# Editing a minibinder against a Microbacterium NTF2 family protein

The target is a nuclear transport factor 2 (NTF2) family protein from Microbacterium.

Target sequence: MRITDIEDRLSLRDLVESYARCADDRAGAELAALFLPDGVLRAPDGTHTGRAEIATAIARLDRFVETFHFLGNHRSVLLGEEATGETFCTAHHLLSNEDGHVDLTLLIRYHDRYRRTAQGWRFAEREIRVAWSERHPVRR

Starting binder sequence: MDPQERAFALWISTLDLISNGGKSAMVTFEELVSQLEEHYASVDSEDIKRGIRRMLDELERFRRQ

Predicted structure:
């Protein structure tokens, strides 16, 4: 493994972690800037193309009291100025209802395409694939 | 209402209902199916239609258990 590959792999890890942080912080514009201007976020509710649509999609998380995106395994394949990757995520979404608080947890595999730019690596595409979900009461 | 915003809300309702054994404080199984079918008919986006189809397929699999 070349030294430049190590730097690229660390940068790609930083990129996916920045997505998770921005989502949990509701920093939709900052999250959208992690994508190419014509980048694509493919989600179970639909496809969001371009930074404006992506920022709007992330803002919809405001319906939850709070979210936590915990990242796990990350693997990437470097192909010159492009790369692909997969990231595992346990995404917690806190809901309030008449009976109290509920954690709706999604077990997610992100499938990503990345591109190197003058400003660093960016998402060309991120696909959210939900492997399963679970629901349980929690205390807040 | 923005069609993608409604699709997102319906997706969350689907996951909530299935994960709670077919029970939800806000919607019955039949009501959710009806809302999904209504939204499917009302949107022009093929991408949103495919998402709704996936949600309906998940509910059907749940029912057949």
């Amino acid at each position: 493994m070349r030294i430049t590959d190590i730097e690229d792999r660390l940068s790609l890890r930083d990129l996916v972690e920045s997505y998770a942080r921005c989502a949990d912080d509701r920093a939709g514009a900052e999250l959208a800037a992690l994508f190419l201007p014509d980048g694509v976020l493919r989600a179970p509710d639909g496809t969001h193309t371009g930074r404006a649509e992506i920022a709007t999609a992330i803002a919809r998380l405001d319906r939850f009291v709070e979210t936590f995106h915990f990242l796990g395994n990350h693997r990437s394949v470097l192909l010159g100025e492009e790369a692909t990757g997969e990231t595992f995520c346990t995404a917690h979404h806190l809901l309030s209802n008449e009976d109290g608080h509920v954690d709706l947890t999604l077990l997610i595999r992100y499938h990503d395409r990345y591109r190197r730019t003058a400003q660093g690596w960016r998402f060309a595409e991120r696909e959210i694939r939900v492997a399963w979900s679970e629901r349980h009461p929690v205390r807040r | 209402m923005d069609p993608q915003e409604r699709a997102f809300a319906l997706w969350i309702s689907t996951l909530d209902l299935i994960s709670n054994g077919g029970k939800s404080a806000m919607v019955t199984f039949e009501e959710l199916v009806s809302q999904l079918e209504e939204h499917y008919a009302s949107v022009d986006s093929e991408d949103i239609k495919r998402g709704i189809r996936r949600m309906l397929d998940e509910l059907e699999r749940f029912r057949r258990q």

Every structure and outcome here is computed rather than measured, so read each binding effect as a prediction.

## Along the binder's first helix

Problem 1. I only have budget for variants predicted to improve binding. Does Q4D with F8S qualify?

Solution. It doesn't; predicted binding goes down. In the starting binder, Q4 hydrogen-bonds to target H48 and the T47 backbone, while F8 rests against target D45, R60, R63 and F64. With a short acid replacing the amide and the aromatic ring gone, the variant has no reliable placement. Either edit could be responsible. The starting design remains the incumbent, the best so far and the base for the next round.

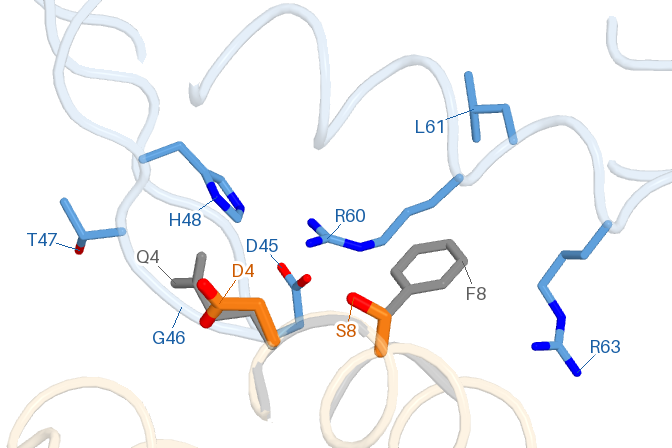
Binder edits Q4D and F8S overlaid on the earlier pose near target D45, H48, R60 and R63, with old side chains gray, new ones orange and target residues blue. These views use one predicted model apiece and draw its polar contacts as dashes; the description keeps to bonds found in a majority of the models.

Problem 2. Compare the L15D variant with the incumbent: which is predicted to bind more tightly?

Solution. The incumbent. Its L15 lies against target L104 and L106, whereas the variant cannot be positioned with confidence. Burying a carboxylate against two leucines probably strips away its water without offering a polar partner. L15 stays.

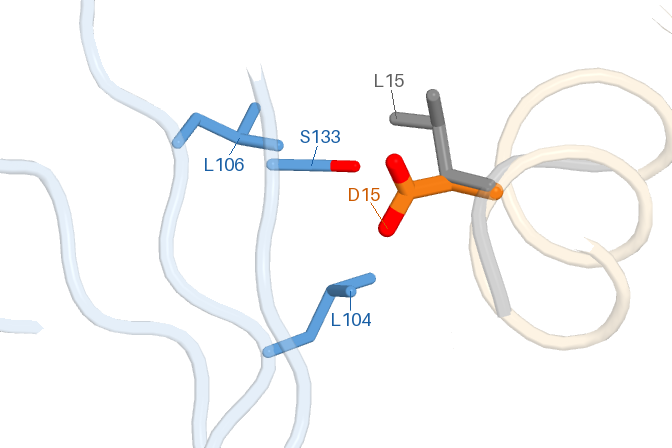
L15D overlaid on the earlier pose, beside target L104, L106 and S133.

## Around the target's D45 loop and R60

Problem 3. Classify the predicted effect of G51A on binding: increased, decreased or unchanged?

Solution. Increased, by a large margin, and G51A joins the incumbent. G51, in binder helix 3, only grazes target P44, while alanine's methyl group settles against target D45. The gain comes despite binder R54 losing its hydrogen bond to the target P44 backbone and binder S19 losing contact with target E134. The methyl may fill a small gap, and alanine also generally steadies a helix better than glycine.

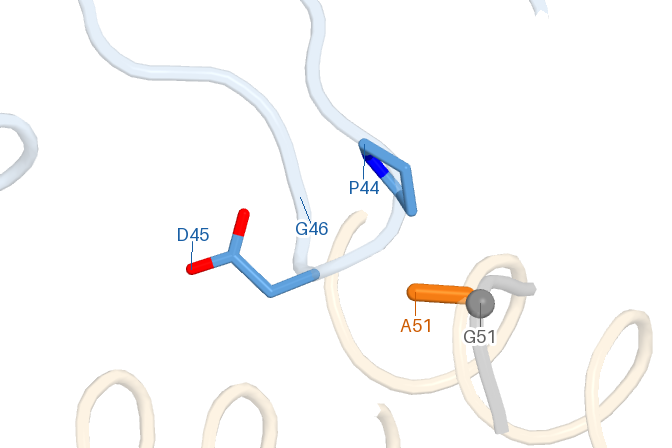
G51A beside target P44, D45 and G46.

Problem 4. If E5Q were made, would predicted binding suffer?

Solution. Yes, badly, so E5 stays. This helix 1 glutamate leans on target R60, which glutamine hardly reaches. Binder S19 also shifts its packing from target R135 to E134. Since the two side chains are similar in size, losing negative charge near the arginine is a plausible cause, although E5 forms no salt bridge in the model.

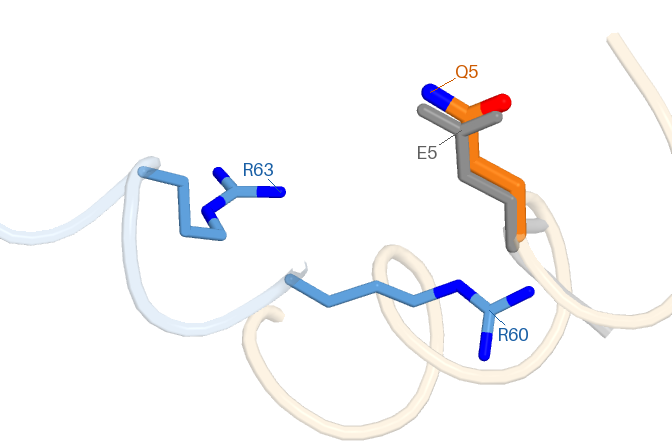
E5Q near target R60 and R63.

Problem 5. Only a predicted gain earns a place in my budget. Does Q4N with A51T earn one?

Solution. No; predicted binding falls steeply, and neither edit is kept. In the incumbent, Q4 now hydrogen-bonds to the target D45 backbone and sits against target H48 and R60. Asparagine, one carbon shorter, loses that bond and just brushes the other two residues. Binder T51 still meets target D45. Lost reach at position 4 is a suspect, but this round cannot separate the edits.

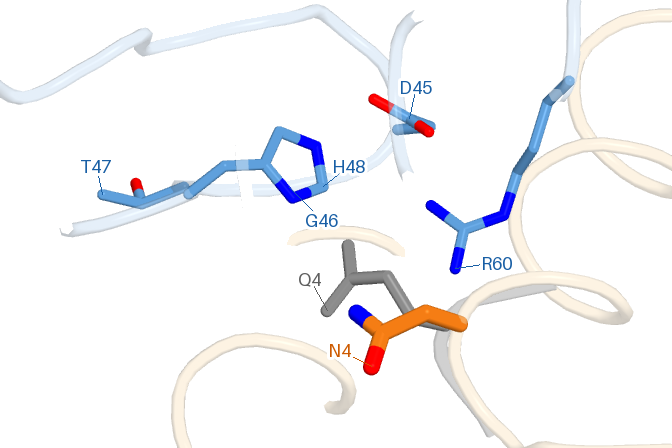
Q4N among target D45, H48 and R60.

Problem 6. Which is expected to bind more tightly, the variant with A7S and D47E or the incumbent?

Solution. The incumbent, by far, so both edits are dropped. D47 in binder helix 3 fits against target G46 and T47, hydrogen-bonding to both the side chain and backbone of T47. The longer glutamate loses the backbone bond and the G46 contact. In helix 1, S7 presses closer to target D45 than alanine does, while binder Q4 loses its bond to the D45 backbone and its contact with target R60. Either disturbance could matter.

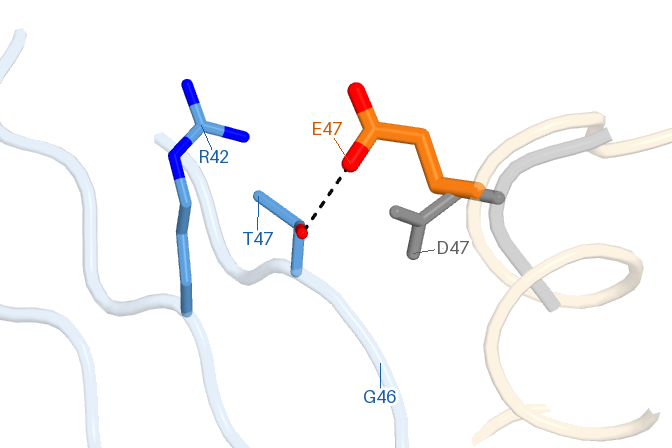
D47E beside target R42, G46 and T47.

Problem 7. With A51T alone, is modeled binding increased, decreased or unchanged?

Solution. Decreased, so A51 stays. Both side chains lie against target D45, and the contacts don't explain the difference. Threonine's branched shape may suit this spot, or the helix, less well. The drop is smaller than in round 5, suggesting that Q4N carries an additional cost there.

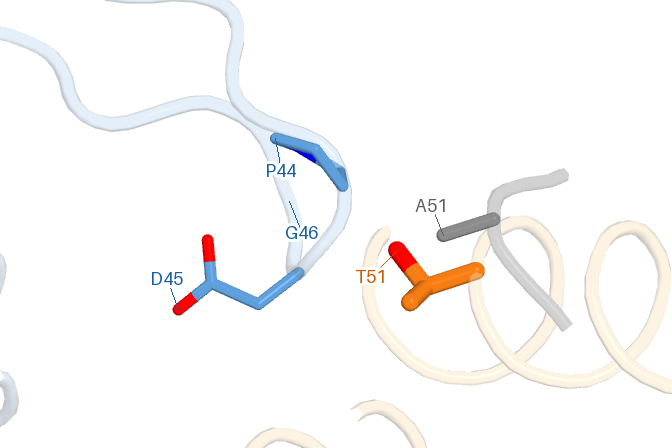
A51T next to target P44, D45 and G46.

## Facing target R60, R63 and the nearby loop

Problem 8. Would making F8K hurt predicted binding?

Solution. Yes, severely, and F8 is retained. The ring spans target D45, R60, R63 and F64, but with lysine no dependable binding pose emerges. Lysine might seem a good partner for D45, yet it lacks the ring's broad face and brings positive charge toward two arginines. Both probably count against it.

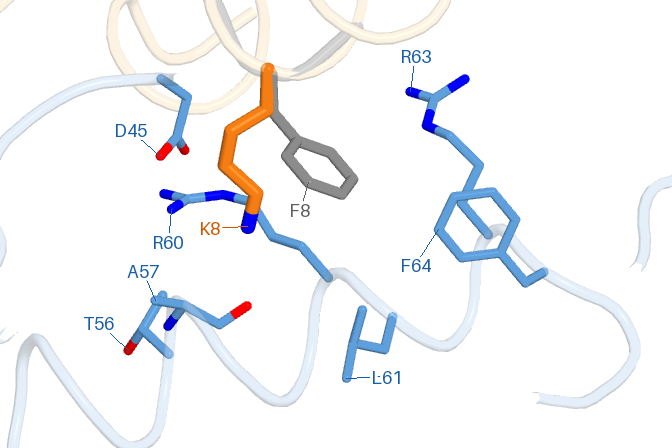
F8K overlaid on the earlier pose, among target D45, R60, R63 and F64.

Problem 9. My budget covers only predicted improvements. Does A9E qualify?

Solution. It qualifies; predicted binding goes up, and A9E is carried forward. Alanine at this helix 1 position scarcely reaches target R63, while glutamate forms a salt bridge with it. The added length and opposite charge appear to turn a near miss into a useful interaction.

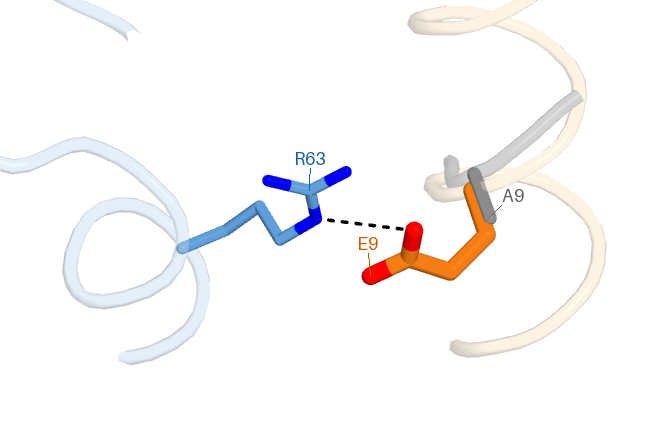
A9E beside target R63.

Problem 10. Set Q4G against the incumbent: which binds more tightly in the predictions?

Solution. The incumbent does, and it keeps Q4. Here the glutamine hydrogen-bonds to both the backbone and side chain of target D45, and rests on target H48 and R60. Glycine leaves only glancing contact with D45 and R60. As in round 5, a side chain with enough reach seems important.

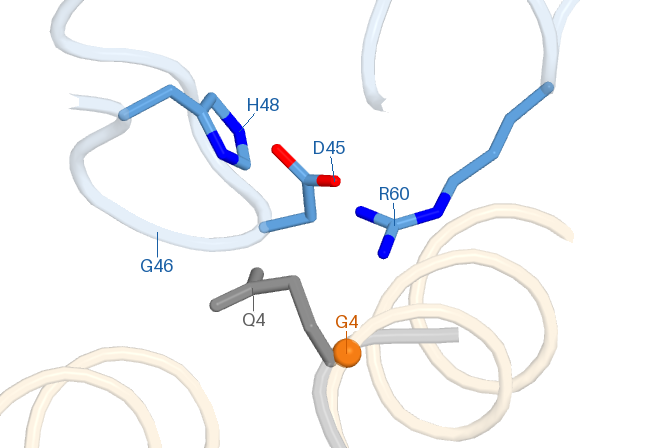
Q4G near target D45, G46, H48 and R60.

Problem 11. How would you classify predicted binding after A7G: increased, decreased or unchanged?

Solution. Decreased, and A7 stays. Both residues only skim target D45, so the contact changes lie elsewhere. Binder E9 gains packing against target R63, but binder Q4 loses its bond to the target D45 backbone and its packing against H48 and R60. Glycine may loosen this turn of helix 1, which positions Q4.

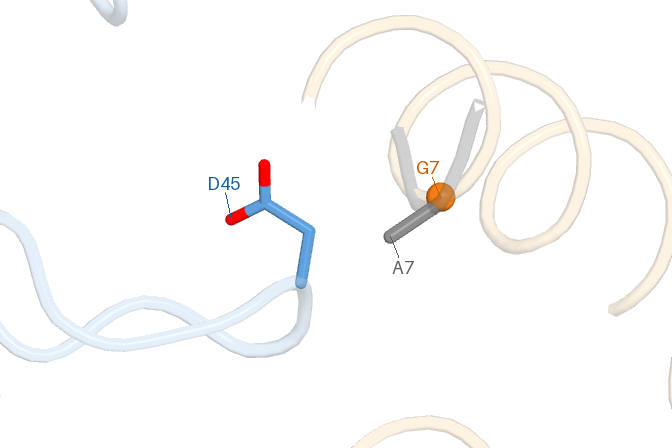
A7G next to target D45.

Problem 12. If A51I were made, would modeled binding suffer?

Solution. Yes, greatly, so the edit is discarded. Binder A51 nestles against target D45, whereas the isoleucine variant has no convincing placement. Alanine has now outperformed glycine, threonine and isoleucine, which suggests that this site rewards a methyl group but has little room for a branched side chain.

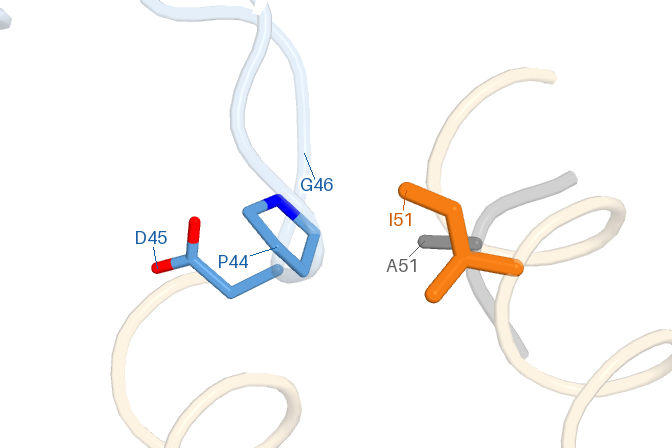
A51I beside target P44, D45 and G46.

Problem 13. I can pay only for variants expected to bind better. Does E5Y make the cut?

Solution. It doesn't; predicted binding goes down, and E5 remains. In the current incumbent, E5 makes only faint contact with target R60, while tyrosine lies right against it. Closer contact therefore doesn't guarantee a better design. Both E5Y and E5Q remove a negative charge, so longer-range attraction to the target's arginines may be what counts.

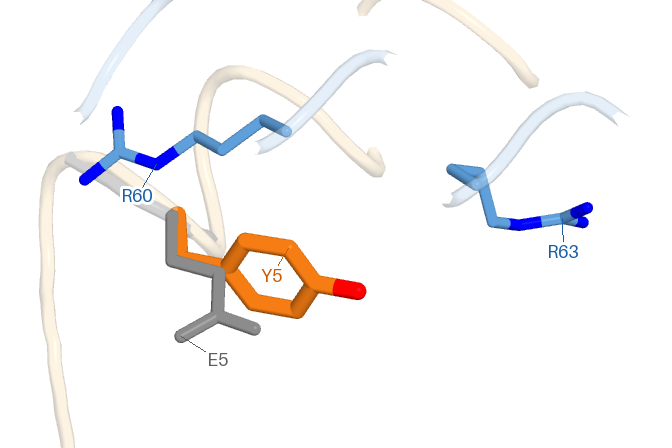
E5Y near target R60 and R63.

Problem 14. Between the A7Y variant and the incumbent, which has the tighter predicted binding?

Solution. The incumbent, by a wide margin. Its A7 sits at the edge of contact with target D45, and the tyrosine variant cannot be placed reliably. A light contact need not mean spare room: the ring probably crowds the target loop. A7 is kept.

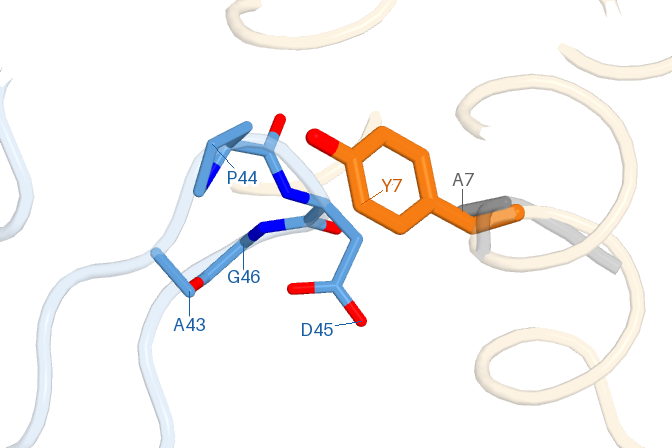
A7Y overlaid on the earlier pose, by target A43, P44, D45 and G46.

## From the target's leucine patch to the P44–D45 loop

Problem 15. Classify the computed effect of L15I on binding as increased, decreased or unchanged.

Solution. Increased, and L15I enters the incumbent. Leucine touches target L104 and L106, while isoleucine in this round packs only against L104, so the contacts don't account for the gain. Unlike aspartate in round 2, isoleucine preserves the position's nonpolar character, and its shape may fit a little differently against the strand.

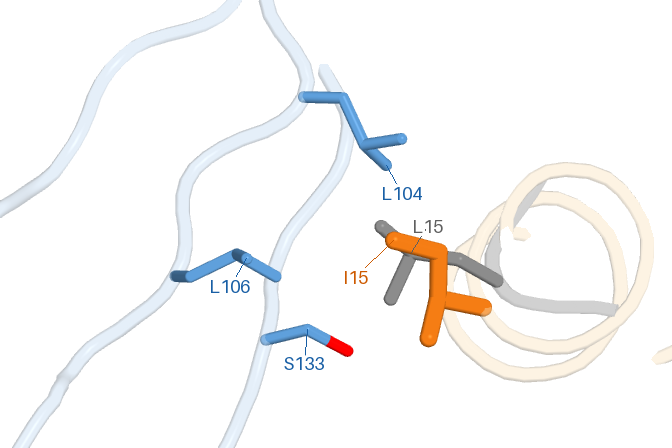
L15I beside target L104, L106 and S133.

Problem 16. Would predicted binding suffer under F8R?

Solution. Yes, heavily, so F8 stays. The incumbent's ring lies against target D45, R60 and R63, and the arginine variant finds no trustworthy pose. Arginine has a flat end group, but like lysine it puts positive charge beside two target arginines, probably a poor substitute for a neutral ring.

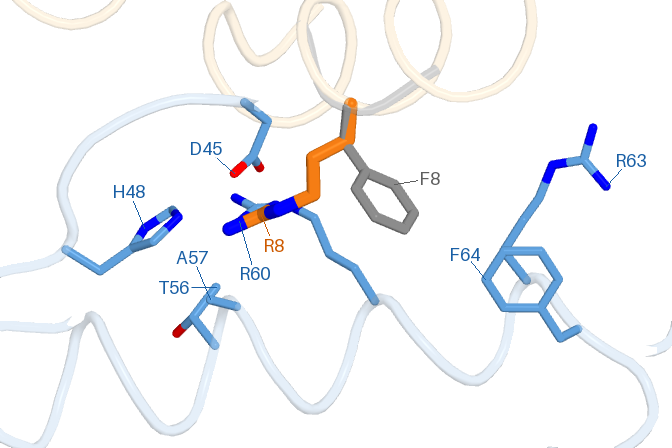
F8R overlaid on the earlier pose, among target D45, R60, R63 and F64.

Problem 17. The budget still requires a predicted gain. Does A7Y qualify now that the incumbent carries I15?

Solution. It doesn't; predicted binding again drops sharply, and A7 stays. Alanine still lightly brushes target D45, and tyrosine again leaves the binder's placement uncertain. An edit two helical turns away apparently does nothing to relieve the suspected crowding.

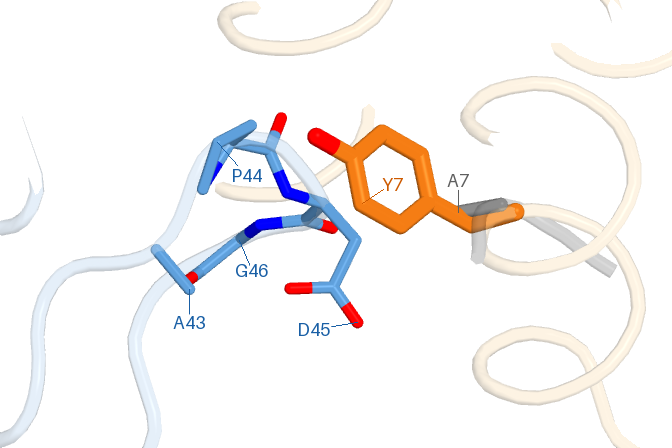
A7Y superimposed on the earlier pose, with target A43, P44, D45 and G46.

Problem 18. Compare the F8V variant with the incumbent: which is modeled to hold the target more tightly?

Solution. The incumbent, by a long way, so it keeps F8 and its contacts with target D45, R60 and R63. The valine variant yields no credible pose. Valine is nonpolar and uncharged, so repulsion cannot explain every loss at this position. The ring's size and flat surface are the likelier common requirement.

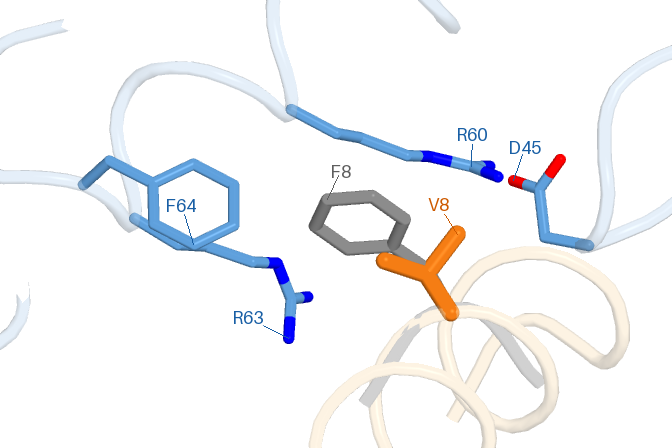
F8V among target D45, R60, R63 and F64.

Problem 19. With W11F and A25P together, is predicted binding increased, decreased or unchanged?

Solution. Increased, and both edits are kept. In helix 1, F11 preserves tryptophan's contacts with target P44 and L106 using a smaller ring. In a binder loop, A25 has no consistent target contact, while P25 grazes target N97 and R135. Binder A7 also settles against target D45. The smaller ring may let the helix sit closer, or proline may stiffen the loop, but neither edit is tested alone.

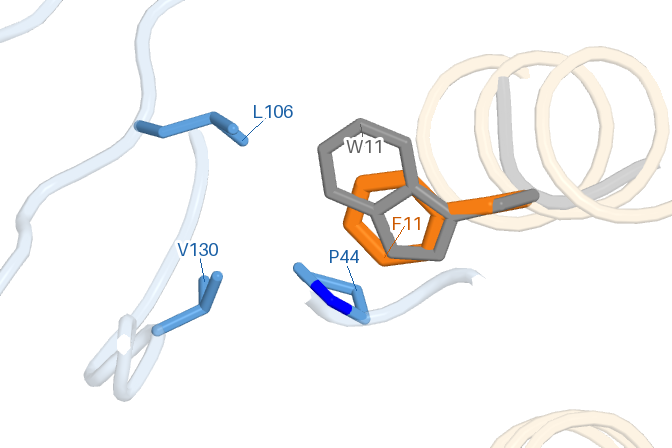
W11F beside target P44, L106 and V130.

## The whole interface

The best design overall comes from round 19 and carries A9E, W11F, L15I, A25P and G51A. It is predicted to bind far better than the start, and its interface is modeled with confidence.

Final binder sequence: MDPQERAFELFISTIDLISNGGKSPMVTFEELVSQLEEHYASVDSEDIKRAIRRMLDELERFRRQ

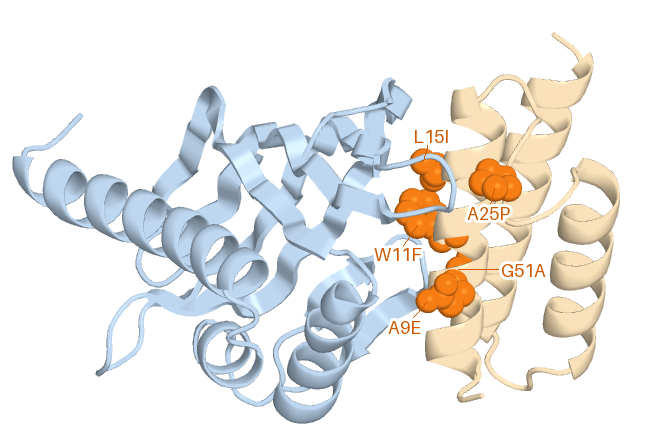
The final complex, with the target pale blue, the binder pale orange and side chains that differ from the start as orange spheres.

So what does this target want? The predictions favor a nonpolar stripe along binder helix 1. Phenylalanine at position 8 covers target D45, R60 and R63, and neither valine nor a positive side chain substitutes for it. An aromatic at 11 meets target P44 and L106. Position 15 favors isoleucine, which reaches both target L104 and L106 in the final model. Binder I12 completes the stripe against target R63 and F64, though it is never edited.

Around that stripe, the predictions favor acids near the target's arginines: glutamate at 9 for R63 and at 5 for R60. Binder D2 and D16 form salt bridges with target R60 and R135, respectively, while binder S19 and N20 meet the target strand from S133 to R135, all untested by edits. Polar reach also seems to matter. Glutamine at 4 reaches the target D45 backbone, and aspartate at 47 hydrogen-bonds to target T47, although the evidence for that aspartate comes from a paired edit.

Beside target D45, the predictions favor alanine at binder positions 7 and 51. They argue against glycine or bulky side chains at either site, and against shortening Q4, removing the charge at 5, giving up the ring at 8 or putting an acid on the target's leucine patch.